The target is a DinB family protein from Paenibacillus.

Target sequence: MGSMATIEEGALKMIDLFKYNWMVREEWFSKCSKLSENELVQERQGGHGSILKTLFHIIDVECSWIQAIHGDVVSEPDYEHYKSLELIRQLSRESQEIVNKHLLKWSPTEEFKTVTVPWSADTYYYGEVIKHVIVHEIHHMGQLSIWAKDVGLDAVNVNYIGRRIMDGHKGCSKYVL

Starting minibinder sequence: SLFPPGVPEEEQARVLQVASDFNRSWADAGRLDDLARKSDDELYRLAREALERAGVPVEANPAATVLLIKAYLRHQ

A model of the two together, with the target as the first chain:
Amino acid sequence: MGSMATIEEGALKMIDLFKYNWMVREEWFSKCSKLSENELVQERQGGHGSILKTLFHIIDVECSWIQAIHGDVVSEPDYEHYKSLELIRQLSRESQEIVNKHLLKWSPTEEFKTVTVPWSADTYYYGEVIKHVIVHEIHHMGQLSIWAKDVGLDAVNVNYIGRRIMDGHKGCSKYVL
Amino acid sequence: SLFPPGVPEEEQARVLQVASDFNRSWADAGRLDDLARKSDDELYRLAREALERAGVPVEANPAATVLLIKAYLRHQ
């Protein structure tokens, strides 16, 4: 394998994408706070059926994959116990702490480590799972943008450009998160 | 555990493989939404048929396969 550009730099790039996702997710929570409970749970075409259930699903998928590949007991939240936006926001905060704790311990040698999860016979690369949970949330945010039109909300600006996420690393020769 | 006591680990691994192949087939066909709408009874019948097709012993529990199908769907 050629030089791993900088192992610290690679880890930093993945953490930046989680930060992007969490910023966009929080902005969706803020916009969704203007909706009634009926609008939040209304069945819609696509995604996971409703705005609220899709937000729950995003959080659940991220946390469970990250827990599974790190050998933690996988959380099993029940959507029926999280049927309010405030409960979903609380779940998001708790799950982000779990995910961030694991990401800060990421060793650069683990990118190509093979991992398994309890729900599949397949093996994956560690880095593939990390990218998968990042991309999975972005995909569902696109679904939310479409539904925002249906409920009269302006969509979240999903541009990575302009969020200034990389400014936190400028001038550091070594990042420790 | 998903399995009754005494089920060999080798057999458990075969059930996991059957569920994974099943799930991949439905995902590749673009039919996961259809799968997610099936009743528990329909999933049980599909799981039993998949186990039989794969030659997994009749003592294998289709309920474990259904749980693995549902776990896969949870992560989609």

All structures and effects on binding described here are computed predictions, untested by experiment.

## Candidate 1

Problem: The starting design is the first template, the design to beat. What does the binder mutation L16E do?

Solution: It is strongly disfavored by the calculation. In the template, L16 of binder helix 1 rests against target loop residues S120 and A121; with glutamate, no reliable complex emerges. Placing a charge in this close contact probably costs too much desolvation.

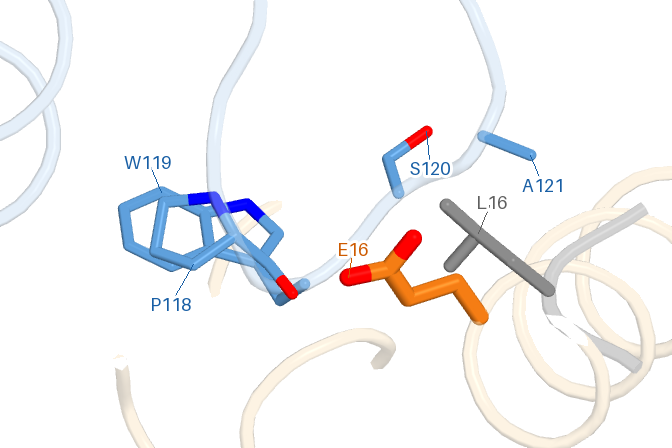
L16E beside target P118, W119, S120 and A121, with the old side chain gray, the new one orange and target residues blue. These views use one predicted model apiece and draw its polar contacts as dashes; some don't hold up in repeat predictions, and the text doesn't count them.

## Candidate 2

Problem: How does L16V+Y72F compare with the template?

Solution: It underperforms in silico. Binder V16 still reaches target A121 but loses S120, while position 72 in helix 4 only grazes target W119 with either ring. Valine's shorter reach is the likelier cause, though the mutations are not separated.

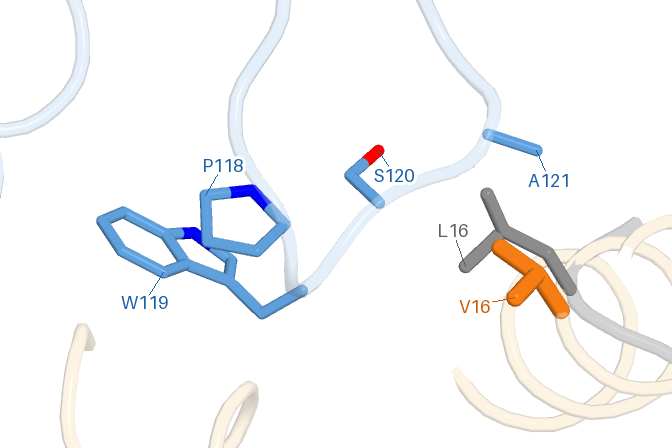
L16V near target P118, W119, S120 and A121.

## Candidate 3

Problem: What follows from L16Q+S20L+R24K, all in helix 1?

Solution: The set is expected to reduce affinity. Binder Q16 only brushes target A121, and L20 exchanges serine's packing and backbone hydrogen bond at A121 for contact with target D122. K24 keeps arginine's charge but loses its salt bridge to D122, and the unchanged binder Q17 leaves A121. The helix seems to loosen its hold along this loop.

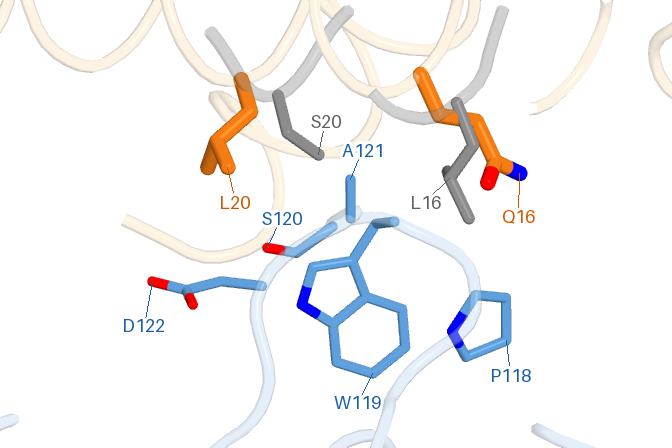
S20L and L16Q alongside target residues P118 through D122.

## Candidate 4

Problem: How does the binder respond to A71L+R74M+Q76G, near its C-terminus?

Solution: It is far inferior by the score, and its placement becomes uncertain. In the template, binder R74 forms a salt bridge with target D60, hydrogen bonds to the backbone of target S75 and lies against target E76. Methionine can make neither polar interaction. Glycine may also loosen the terminus, whose backbone bonds to target H136, and leucine adds bulk where A71 skims target W119, so the cause cannot be assigned.

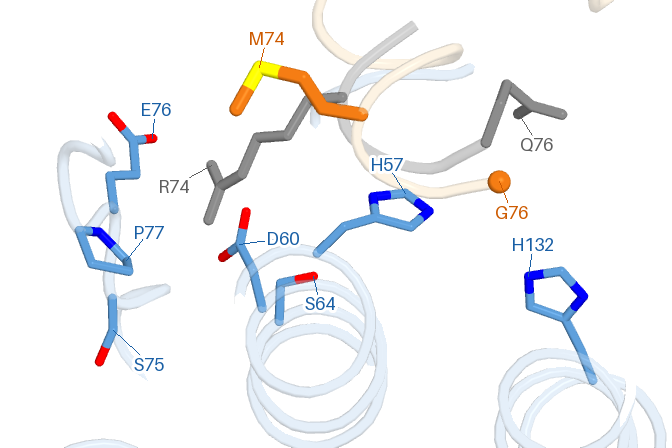
R74M and Q76G among target residues including H57, D60, S75, E76 and H132.

## Candidate 5

Problem: What is the effect of S20G+H75L+Q76E?

Solution: A much weaker binder is expected, and no dependable binding mode is found. Glycine removes the binder hydroxyl that bonds to the backbone of target A121. Leucine cannot reproduce the hydrogen bond to target S64 made by binder H75, which also nestles against target W65 and W119. Either loss, or the added terminal charge, could be responsible.

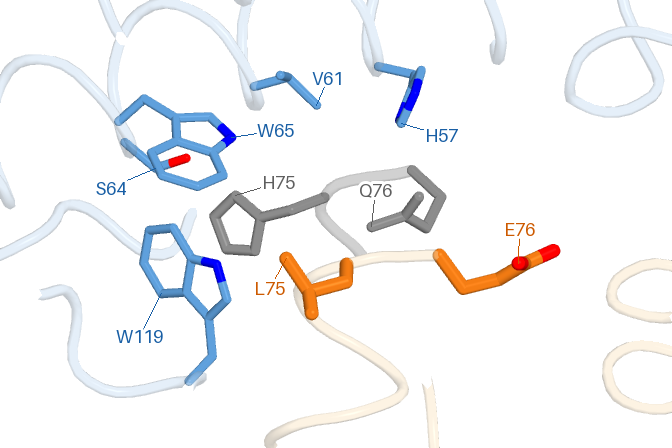
H75L and Q76E laid onto the earlier design's pose, near target H57, S64, W65 and W119.

## Candidate 6

Problem: Where does S20Y+R74N stand?

Solution: It underperforms severely in silico, with no trustworthy arrangement of the complex. Tyrosine may crowd the spot where the small binder S20 meets target A121. Asparagine is neutral and probably too short to span target D60 and S75 as arginine does.

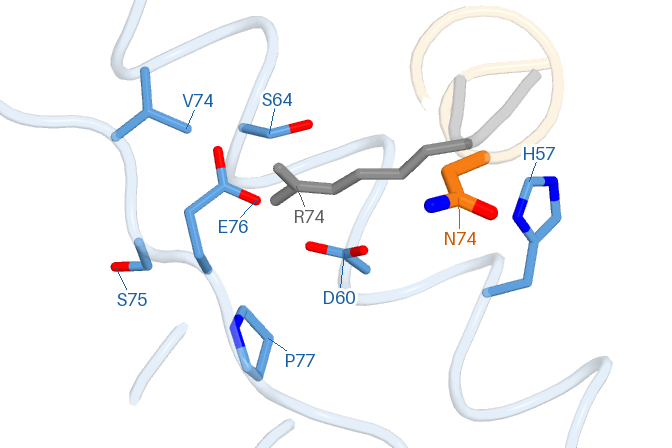
R74N with target H57, D60, S75, E76 and P77.

## Candidate 7

Problem: What happens when R24E+R74A replaces two binder arginines?

Solution: The calculation strongly disfavors the pair and cannot settle on a bound position. The template's salt bridges, binder R24 to target D122 and binder R74 to target D60, are no longer possible, and E24 may repel D122. These acidic sites appear to prefer positive partners.

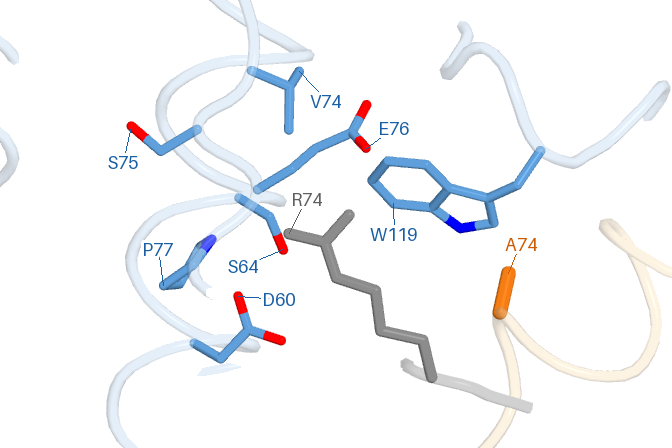
R74A laid onto the earlier design's pose, near target D60, S75, E76 and P77.

## Candidate 8

Problem: How does Q17F+H75F+Q76N fare?

Solution: It is expected to reduce affinity sharply, and the modeled complex is too uncertain to read. Phenylalanine keeps a ring at binder position 75 but lacks the nitrogens that let histidine bond to target S64. That site may need polarity as well as packing, although replacing binder Q17 beside target A121, or Q76 beside target H136, could also matter.

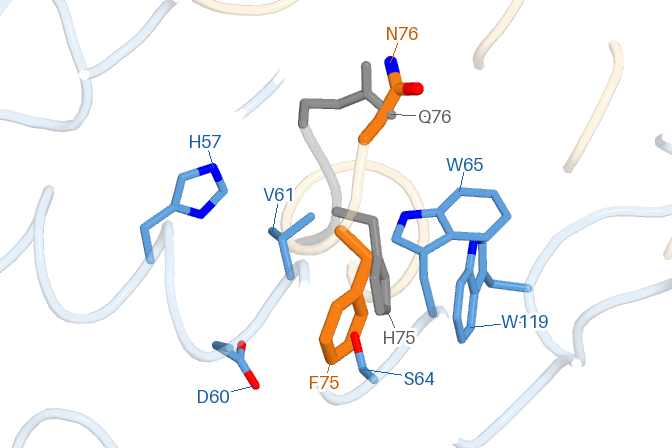
H75F and Q76N laid onto the earlier design's pose, near target H57, S64, W65 and W119.

## Candidate 9

Problem: What comes of F3Y+Q76F, at opposite ends of the binder chain?

Solution: The pair is favored by the calculation and becomes the template. Binder F76 keeps the backbone hydrogen bond to target H136 and lays its ring against target W65 and H132. Nearby, binder R74 gains packing with target D60, and the backbone of binder H75 bonds to W65. Y3 makes no lasting target contact, so a snugger terminus is a plausible but unproven explanation.

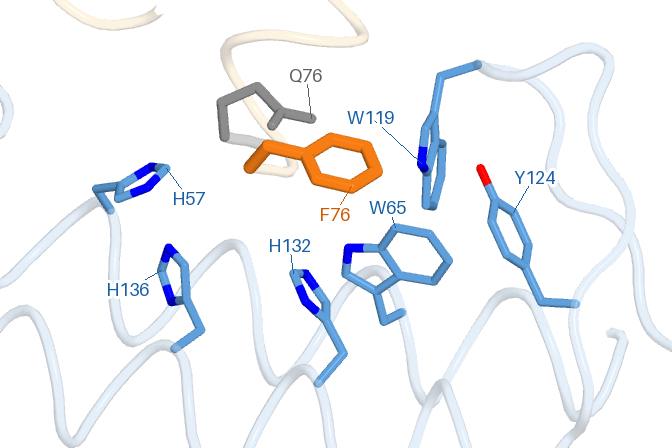
Q76F among target H57, W65, W119, Y124, H132 and H136.

## Candidate 10

Problem: What does L16Q do on its own?

Solution: The result is inferior by the score. Binder Q16 holds on to target A121 but gives up S120, as valine does. Leucine's combination of length and nonpolar surface seems to fit this loop better.

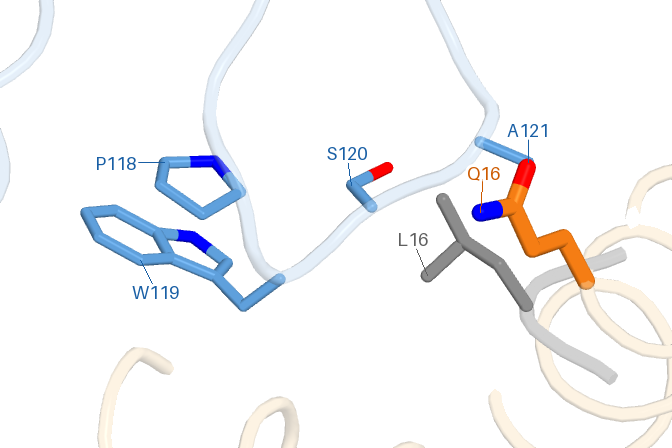
L16Q next to target P118, W119, S120 and A121.

## Candidate 11

Problem: How does A71K+L73Q, in helix 4, change the prediction?

Solution: This candidate is expected to be a weaker binder. Its K71 gains a salt bridge to target E76, while Q73 keeps leucine's faint contact with target H57 and loses that with H48. The new ion pair may not repay its desolvation cost, or L73 may support the binder's fold; the contacts do not decide.

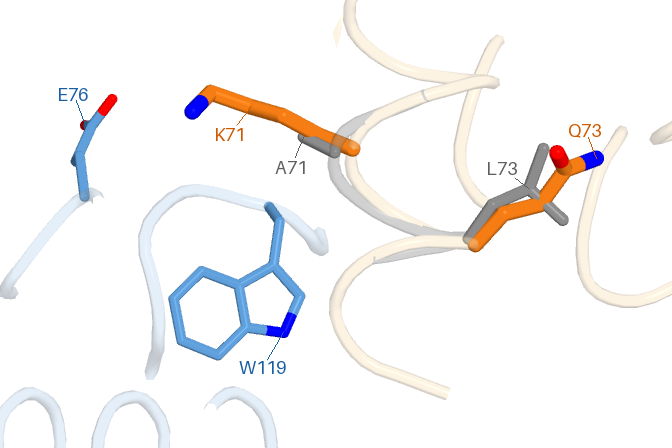
A71K and L73Q with target E76 and W119.

## Candidate 12

Problem: What is the outcome of H75R, at the end of helix 4?

Solution: It is expected to enhance affinity and joins the template. Binder R75 preserves histidine's hydrogen bonds to target S64 and W65 and its packing against W65 and W119. It adds a salt bridge to target E76 and a bond from its backbone to target H132, while binder R74 shifts its hydrogen bond from the backbone of target S75 to that of P77. Arginine probably suits the site because it can lie along tryptophan rings while delivering a charge to the neighboring acid.

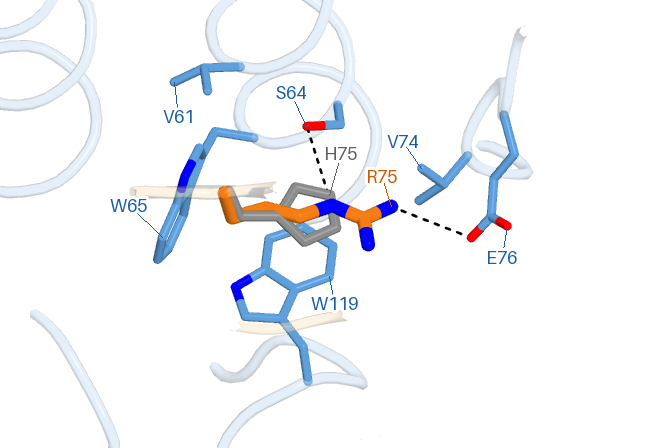
H75R beside target S64, W65, E76 and W119.

## Candidate 13

Problem: How does L16Y+S20H+F76M compare?

Solution: It underperforms by a wide margin in silico. Binder Y16 adds hydrogen bonds to the backbone of target P118 and S120, and H20 bonds to target D122 instead of the A121 backbone. However, binder Q17 leaves A121, and M76 loses target H132 while keeping W65 and H136. Larger side chains may displace helix 1, but the contacts alone do not explain so large a drop.

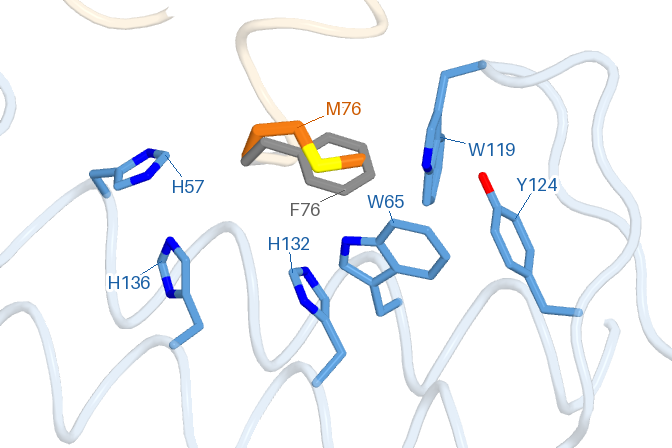
F76M near target W65, H132 and H136.

## Candidate 14

Problem: What results from P4G+P62I+F76Q?

Solution: The set is superior by the score and is carried forward. Binder Q76 gives up the ring's packing against target W65 and H132, and its backbone now bonds to target H57 as well as H136. Binder R75 loses its backbone bond to H132. Neither G4, in a loop, nor I62, in helix 4, holds a target contact. Replacing the prolines may let the binder's backbone settle differently, but the interface offers no clear explanation.

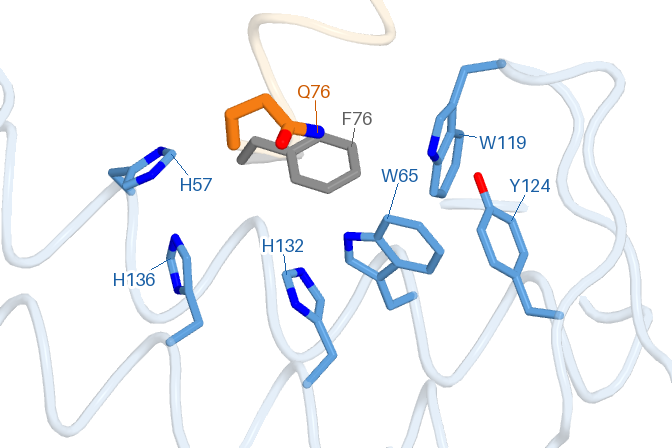
F76Q near target H57, W65, H132 and H136.

## Candidate 15

Problem: What does the calculation make of N23S+V66A?

Solution: The candidate is about level with the template, which stays. Neither binder position 23 in helix 1 nor 66 in helix 4 engages the target steadily, before or after. Binder S20 picks up a hydrogen bond and packing with target S120, to no evident benefit.

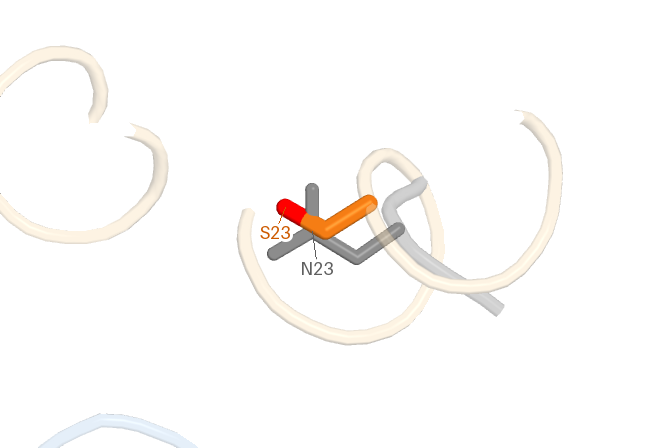
N23S, with no target residue close enough to be drawn.

## Candidate 16

Problem: How does L16M+Y72F+R74Q perform?

Solution: A large loss of affinity is expected. Binder M16 and F72 keep their predecessors' contacts, but Q74 merely skims target H57, D60 and V61. Gone are arginine's salt bridge to D60, its packing against target E76 and its bond to the target P77 backbone. Binder R75 also loses its bridge to E76. This points to R74Q, without isolating it, and suggests that R74 helps position its neighbor.

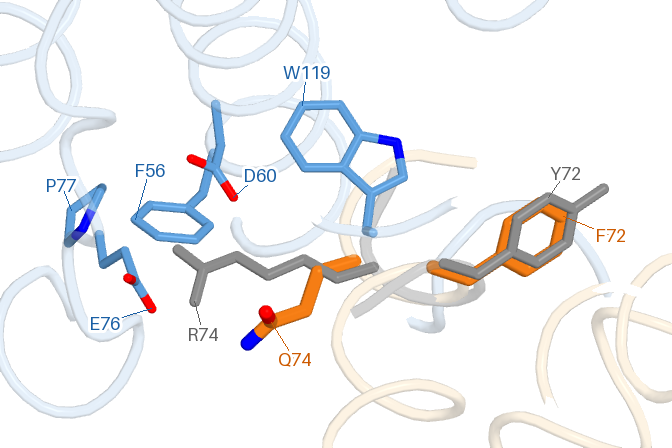
R74Q and Y72F with target F56, D60, E76, P77 and W119.

## Candidate 17

Problem: What does R75H do in the current template?

Solution: It is heavily disfavored by the calculation, so R75 stays. Binder H75 still sits against target W65 and W119, and it makes a hydrogen bond to target S64 that arginine lacks in this template. The salt bridge to target E76 disappears, however, which suggests that the charge pair is worth more than the bond to serine.

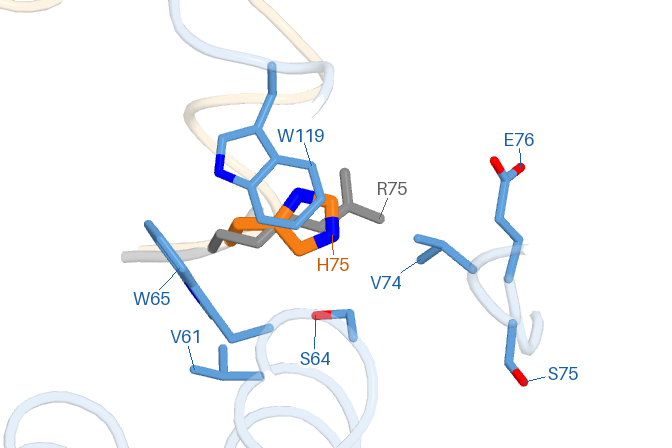
R75H beside target S64, W65, E76 and W119.

## Candidate 18

Problem: What is the effect of A27R+R45Q+L67R, in helices 1, 3 and 4?

Solution: Predicted affinity is essentially unchanged, and the template is kept. None of these binder positions has a persistent target contact with either side chain, which may be why the changes in charge are tolerated.

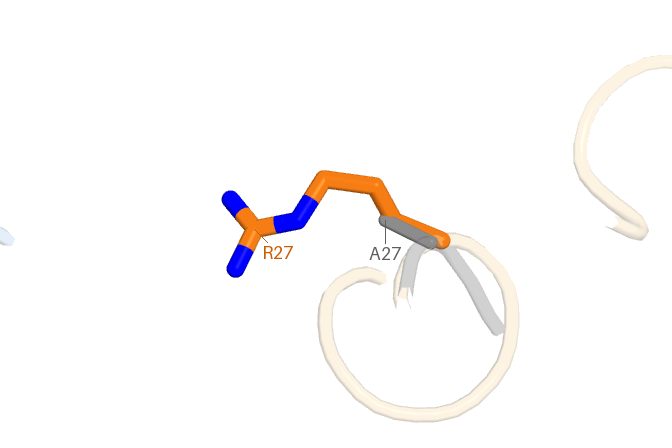
A27R, with no target residue near enough to be shown.

## The final design

The best design overall is candidate 14, which differs from the start by F3Y+P4G+P62I+H75R. It far outperforms the starting design in silico, and its interface is predicted with confidence.

Final sequence: SLYGPGVPEEEQARVLQVASDFNRSWADAGRLDDLARKSDDELYRLAREALERAGVPVEANIAATVLLIKAYLRRQ

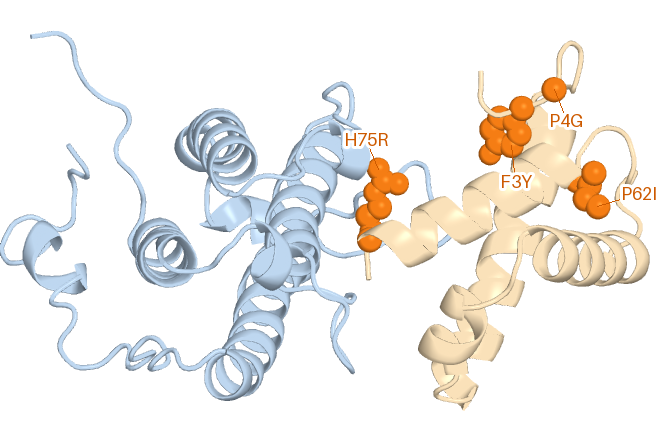
The final complex, with the target pale blue, the binder pale orange and side chains that differ from the start as orange spheres.

The predictions favor a binder that holds this target in two places. Along helix 1, they favor leucine at 16 against target S120 and A121, a small hydrogen-bonding serine at 20 for the A121 backbone, and arginine at 24 for target D122. The evidence for positions 20 and 24 comes only from combined mutations.

At the end of helix 4, they favor two arginines: binder R74 for target D60 and the P77 backbone, and binder R75 for target W65, W119 and E76. R75 has the firmest support, since single mutations in both directions agree. Binder position 76 bonds to target H136 through its backbone, and both glutamine and phenylalanine appear there in favored designs.

The calculations argue against glutamate or glutamine at 16 and against giving up either helix 4 arginine. They also discourage accepting a mutation merely because it adds a hydrogen bond or salt bridge, especially when existing contacts are lost in exchange.